Tuning a minibinder against RNA polymerase subunit Rpo8

A tryptophan on a loop is the landmark of this site on Rpo8, a DNA-directed RNA polymerase subunit from Desulfurococcales. Alongside it run strands carrying a tyrosine, a serine and several aliphatic side chains.

The target sequence, which may be a single domain: MELREGLIRDSGLVEKIEKSRIPKVLLISFRGNVVNVKMDLLRDLLVFNEGDKVEFVLSREMPQYVEGRDFLGWGYVVSKKRESVKSNAGEVAEVDKLLVSLWGYLFVIESKEKISDLFEVMDKVYVKISKEGS

The starting 64-residue minibinder: NDEEFEKALAEVVKEYEEYYPDDDEEELKEIIEEHKEEAKKIFYMFPEEARFGILKTLIFYYLR

All structures and binding outcomes here are computed predictions, not measurements.

That tryptophan is the target's W103. The binder's third helix runs past it and across the target's Y76, V78, S101 and L106. The end of helix 2 and the following loop meet the target's M122, while the end of helix 1 meets the target loop from R21 to P23. Each mutant is made from the best design so far, which I call the parent, and changes are always in the binder.

The first mutant is F46->L/Y61->H. In the parent, loop residue F46 rests on the target's Y76 and M122, while Y61 in helix 3 hydrogen-bonds to the target's K97 and covers its L99, L106 and V108. With these changes, engagement is predicted to be severely impaired. No reliable binding arrangement emerges, so there are no new contacts to read. Both hydrophobic patches plausibly lose coverage, though either change could be responsible.

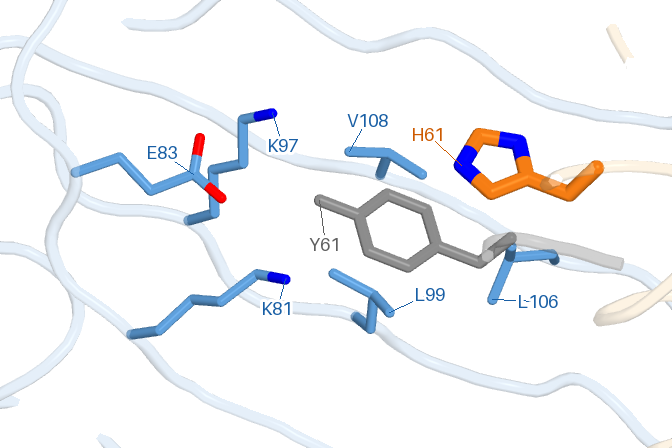
Y61->H near the target's K97, L99, L106 and V108, with the old side chain gray, the new one orange and target residues blue. In every panel, a dashed line is a polar contact in that particular model; a bond that most other predictions lack is treated as absent in the text.

G53->R/K56->M alters helix 3, where G53 makes a backbone hydrogen bond to the target's S101 and K56 just grazes its G104. The modelled complex shows much poorer binding. R53 lies against the target's W103 and G104 without the S101 bond, and M56 finds no steady partner. The binder's A50 also leaves the target's Y76, and Y61 loses its bond to the target's K97. A long side chain at 53 may prop the helix away from the strands.

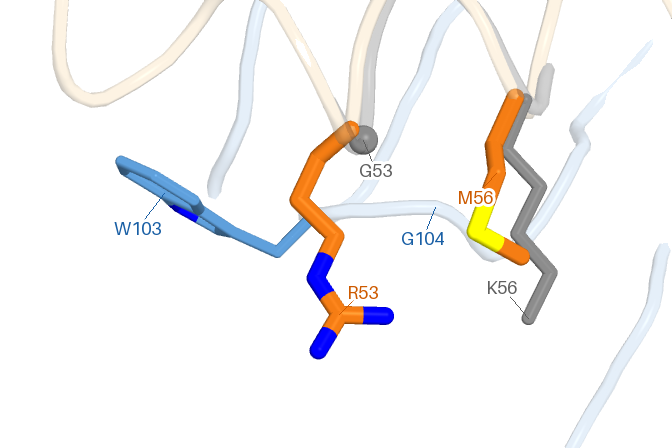
G53->R/K56->M beside the target's W103 and G104.

N1->G/A50->P pairs the amino terminus, which has no lasting target contact, with an alanine that touches the target's Y76 and W103. This mutant outperforms the parent in predicted binding, and both changes carry forward. P50 keeps the alanine's partners, although the binder's I54 comes off the target's Y76. Proline often suits the first turn of a helix and may steady helix 3 here, but its effect isn't separated from the glycine's.

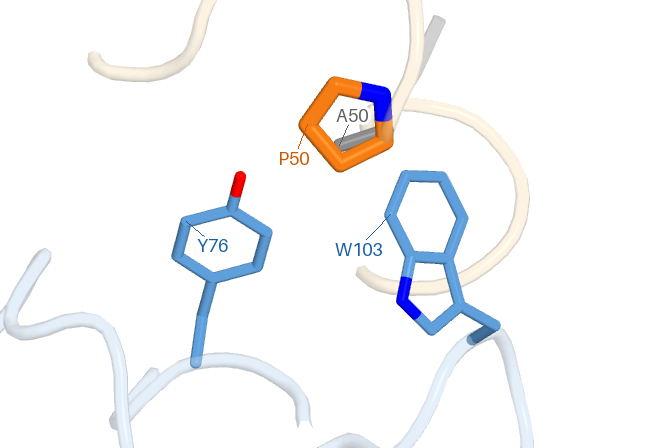
A50->P with the target's Y76 and W103.

G53->L/R64->M replaces the glycine bonded to the target's S101 and the terminal arginine that forms a salt bridge with its D40. Modelled on the target, it looks like a far weaker binder. Both interactions vanish, and M64 holds on to nothing. L53 leans on the target's W103 and G104, while the binder's P50 loses W103 and its I54 regains Y76. Leucine and arginine behave alike at 53, suggesting that bulk is the trouble.

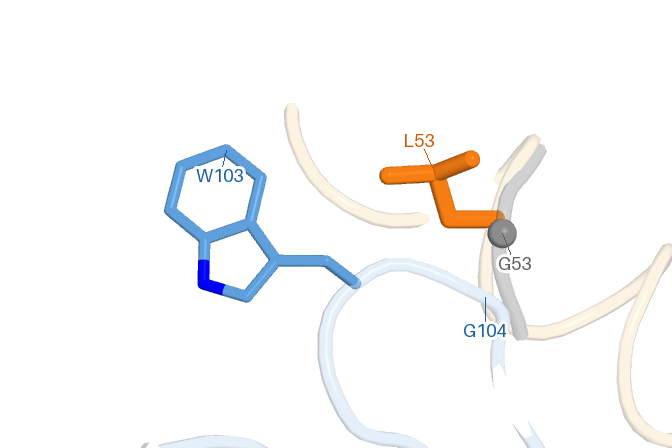
G53->L next to the target's W103 and G104.

In M45->L/R64->L, the helix 2 methionine starts out against the target's V121 and M122, and the arginine is paired with its D40. If the binder takes on these changes, its engagement is expected to suffer. L45 reaches only M122 and L64 makes no stable contact, though the binder's E49 picks up the target's W103. Leucine's shorter reach and the missing salt bridge could both contribute.

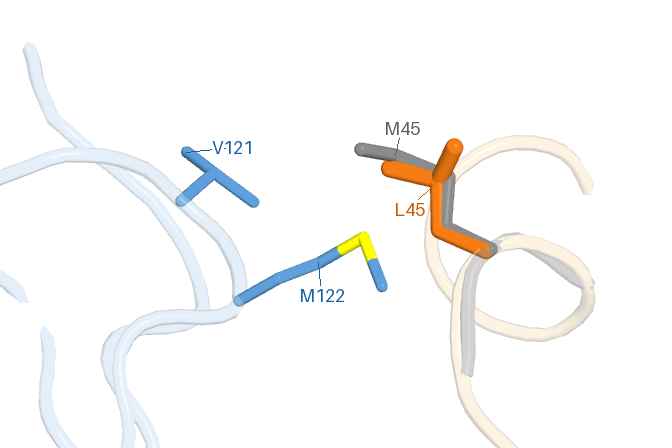
M45->L with the target's V121 and M122.

I54->L/T57->L changes the middle of helix 3. I54 sits on the target's V78, and T57 hydrogen-bonds to the target's S101 while nestling against that serine and L106. Predicted binding falls sharply, and the binder cannot be placed with confidence. Leucine at 57 removes a hydroxyl and adds bulk where space is probably tight, while the different branching at 54 may also matter.

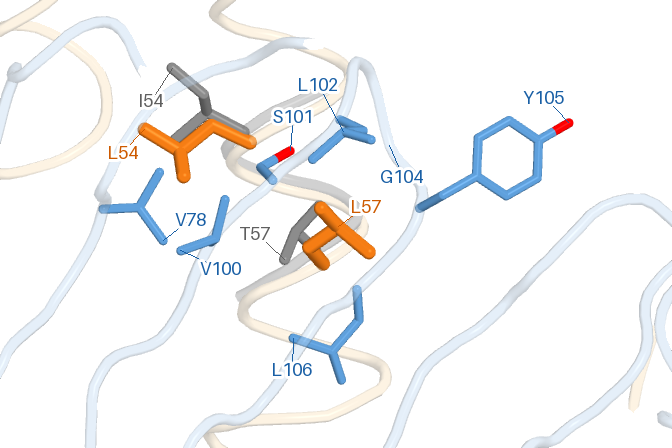
I54->L/T57->L laid onto the parent's pose, near the target's V78, S101, G104 and L106.

I42->V/I54->R involves two neighbours of the target's V78: I42 in helix 2 brushes it, and I54 presses against it. The mutant is predicted to underperform the parent by a wide margin. Its position on the target is uncertain. My suspicion falls on the arginine, since burying a charge against valine is costly, but trimming I42 could also loosen the binder's own packing.

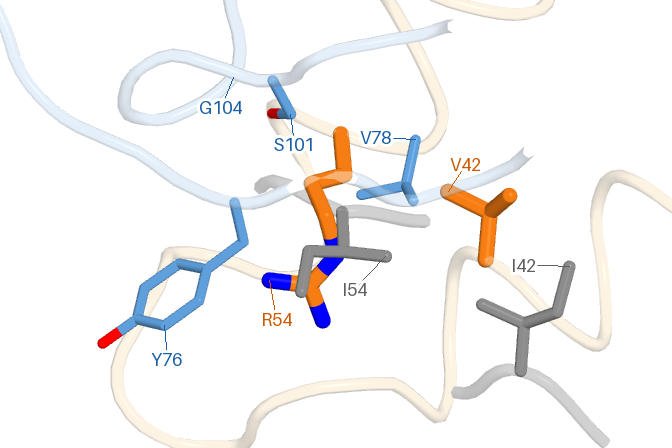
I42->V/I54->R with the target's Y76, V78, S101 and G104.

Y20->D/F46->M swaps two loop aromatics. Y20 lies along the target's R21, and F46 in this parent touches the target's Y76, V121 and M122. In the model this is a much weaker binder, with no convincing docked arrangement. Aspartate might seem a natural partner for arginine, but it lacks a flat face to pack with, and methionine likewise gives up a ring. Either loss could explain the result.

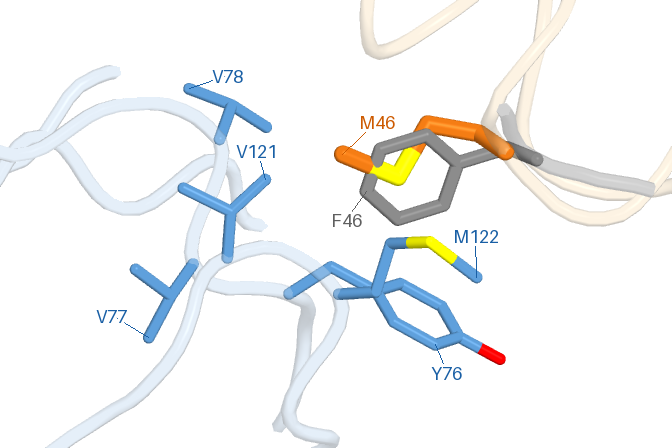
F46->M among the target's Y76, V78, V121 and M122.

M45->L/P50->E takes the methionine on the target's V121 and M122 together with the proline on its Y76 and W103. Engagement is predicted to be greatly reduced. L45 again retains only M122, E50 retains only Y76, and the binder's G53 loses its bond to the target's S101. The drop exceeds that of M45->L/R64->L, which hints that glutamate is a poor fit beside the target's two aromatic rings.

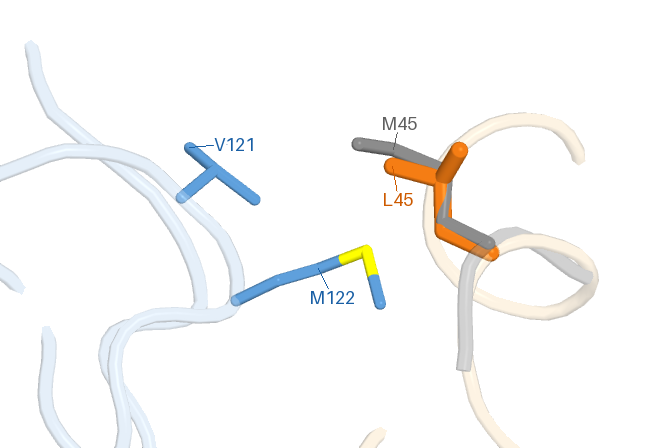
M45->L beside the target's V121 and M122.

F46->M/F60->W combines the ring on the target's Y76, V121 and M122 with a helix 3 ring resting on its I22. The computed complex shows heavily impaired binding. W60 still meets I22, while M46 touches the target's V78 and M122. The binder's M45 loses V121, although its E49 and I54 gain the target's W103 and Y76, respectively. Methionine may be an inadequate stand-in for the ring at 46, or tryptophan may be too large at 60.

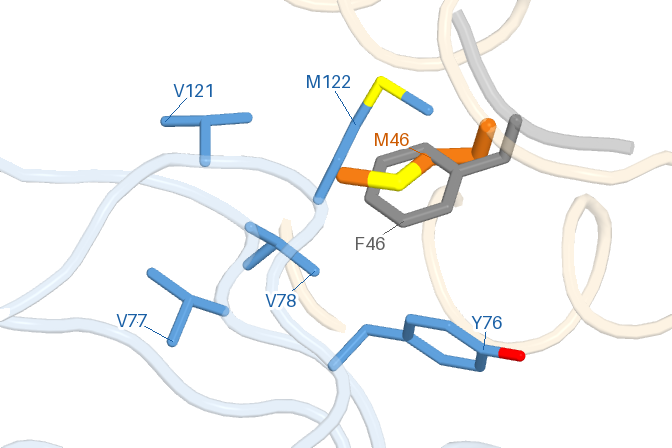
F46->M with the target's Y76, V78, V121 and M122.

E49->A/R64->E changes a loop glutamate that only skims the target's W103 and reverses the charge facing its D40. By prediction, it trails the parent. A49 still skims W103, and E64 has just a glancing contact with the target's L106. Because little changes at 49, the likelier cause is trading a salt bridge for two negative charges near each other.

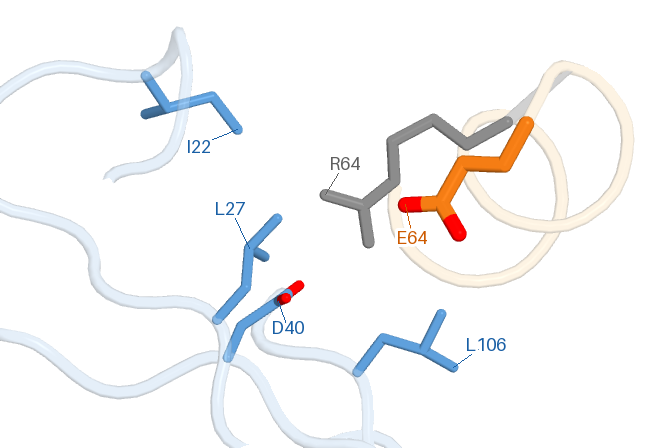
R64->E near the target's I22, L27, D40 and L106.

F60->Y adds only a hydroxyl to the ring on the target's I22. Modelled in the complex, it appears to bind more weakly. Y60 touches both I22 and the target's R21, the binder's Y16 and Y20 gain hydrogen bonds to R21, and its R64 settles on the target's L106. However, the binder's Y19 loses I22 and its Y61 loses the bond to the target's K97. The hydroxyl seems to rearrange the interface at a cost the new bonds don't repay.

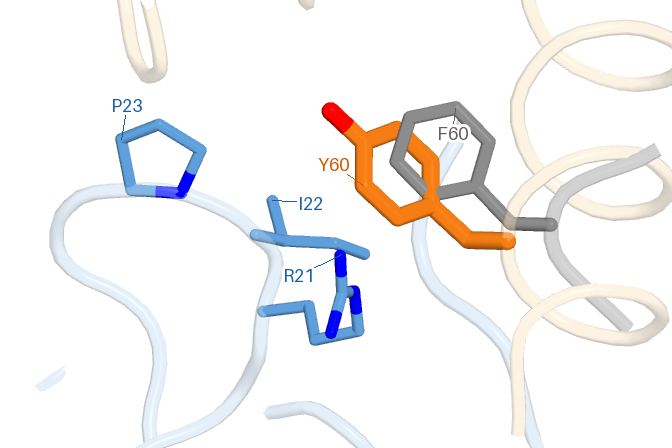
F60->Y beside the target's R21, I22 and P23.

D23->E lengthens an acidic residue in the loop after helix 1, where it has no steady contact with the target. Engagement is predicted to be enhanced, so this becomes the parent. E23 makes no steady contact either, and the interface contacts don't explain the gain.

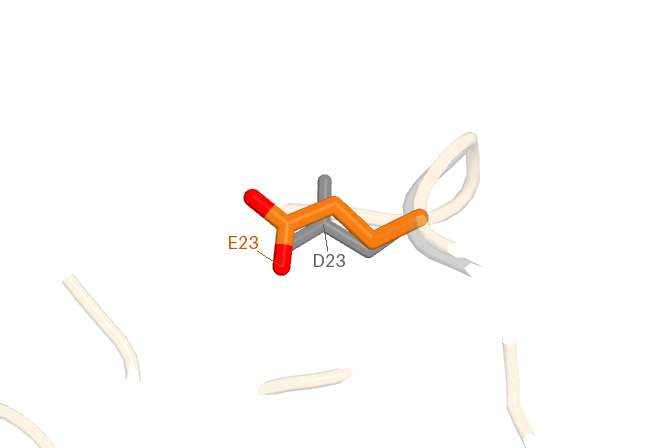
D23->E, with no target residue close enough to draw.

K56->E/T57->S changes the lysine grazing the target's G104 and the threonine that bonds to its S101 and fits against S101 and L106. The modelled complex shows poorer binding. E56 still grazes G104. S57 keeps the hydrogen bond and the L106 contact and adds a bond to the G104 backbone, but no longer packs against S101. Threonine's methyl group may fill useful space, though the charge reversal could also be at fault.

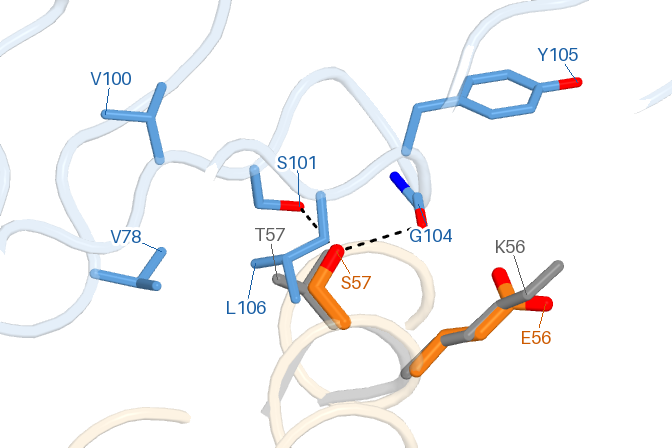
K56->E/T57->S with the target's V78, S101, G104 and L106.

T57->G/Y61->F removes the threonine side chain at the target's S101 and L106, along with the tyrosine hydroxyl bonded to its K97. This mutant falls far behind the parent in predicted binding. F61 still covers the target's L99, L106 and V108, but G57 hardly reaches the surface, and both hydrogen bonds are gone. The binder's G53 also loses S101, and its L58 leaves the target's V78 as F46 gains it. These polar contacts probably help hold the helix in register.

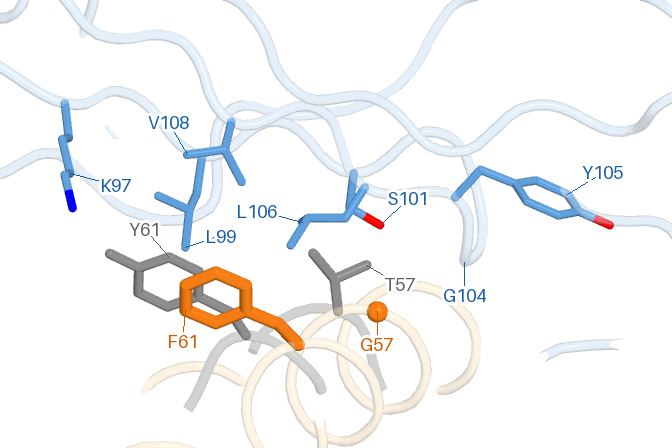
T57->G/Y61->F near the target's K97, L99, S101, L106 and V108.

L28->R/I54->V joins a helix 2 leucine without steady target contact to the isoleucine on the target's V78. In the model it is a stronger binder, and both changes are kept. R28 has no steady partner, and V54 stays on V78. The binder's F46 now reaches V78 too, and its T57 adds a hydrogen bond to the target's G104 backbone. The smaller valine may let the helix seat more closely, although R28 could contribute indirectly.

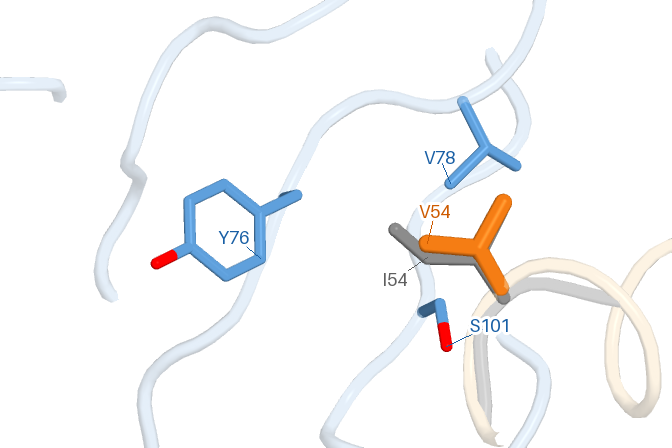
I54->V with the target's Y76, V78 and S101.

Y19->F/F46->P alters the helix 1 tyrosine lying across the target's R21, I22 and P23, and the ring spanning its Y76, V78, V121 and M122. With these changes, engagement is expected to be far weaker. F19 keeps I22 and P23, while P46 keeps only M122. Uncovering so much of that hydrophobic patch is the likely main cause, although proline could also distort the loop and the missing hydroxyl isn't tested alone.

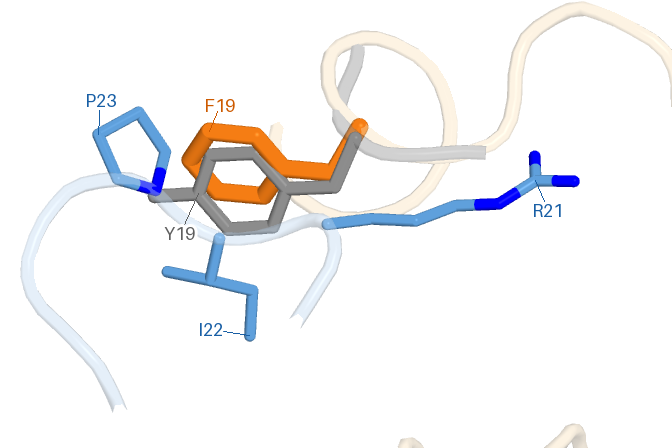
Y19->F beside the target's R21, I22 and P23.

The best design carries N1->G/D23->E/L28->R/A50->P/I54->V. It has a confidently modelled interface and is predicted to bind far better than the start.

Its sequence: GDEEFEKALAEVVKEYEEYYPDEDEEERKEIIEEHKEEAKKIFYMFPEEPRFGVLKTLIFYYLR

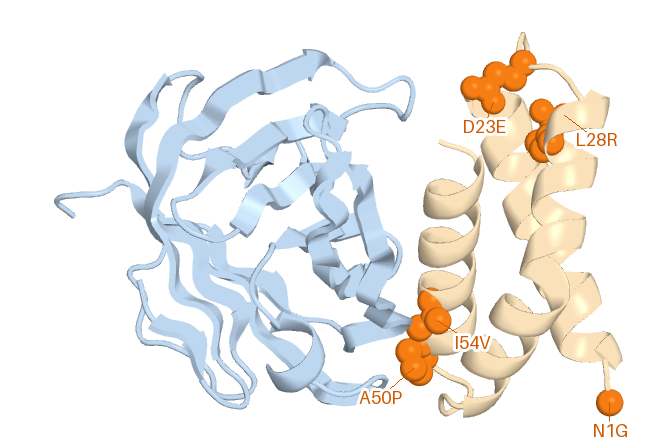
The whole final complex, with the target pale blue, the binder pale orange and side chains that differ from the start as orange spheres.

For this target, the predictions favor a helix lying close against the strands, with compact residues along its contact face. That means proline at binder position 50 against the target's Y76 and W103, glycine at 53 and threonine at 57 for hydrogen bonds to its S101, and valine at 54 with leucine at 58 over its V78.

Around that centre they favor larger side chains. The binder's M45 and F46 cover the patch around the target's M122, and its Y19, Y20 and F60 hold the target's R21 to P23 loop. Tyrosine at 61 supplies both a ring for the target's L99, L106 and V108 and a hydroxyl for its K97. Arginine at 64 pairs with the target's D40, and the binder's E38, never varied, pairs with the target's K81.

The predictions argue against bulk at 53, charge at 50 or 54, replacing T57 or R64, removing the ring at 46 and enlarging the one at 60. Most of these lessons come from paired changes, so they are firmest where different substitutions at one position point the same way.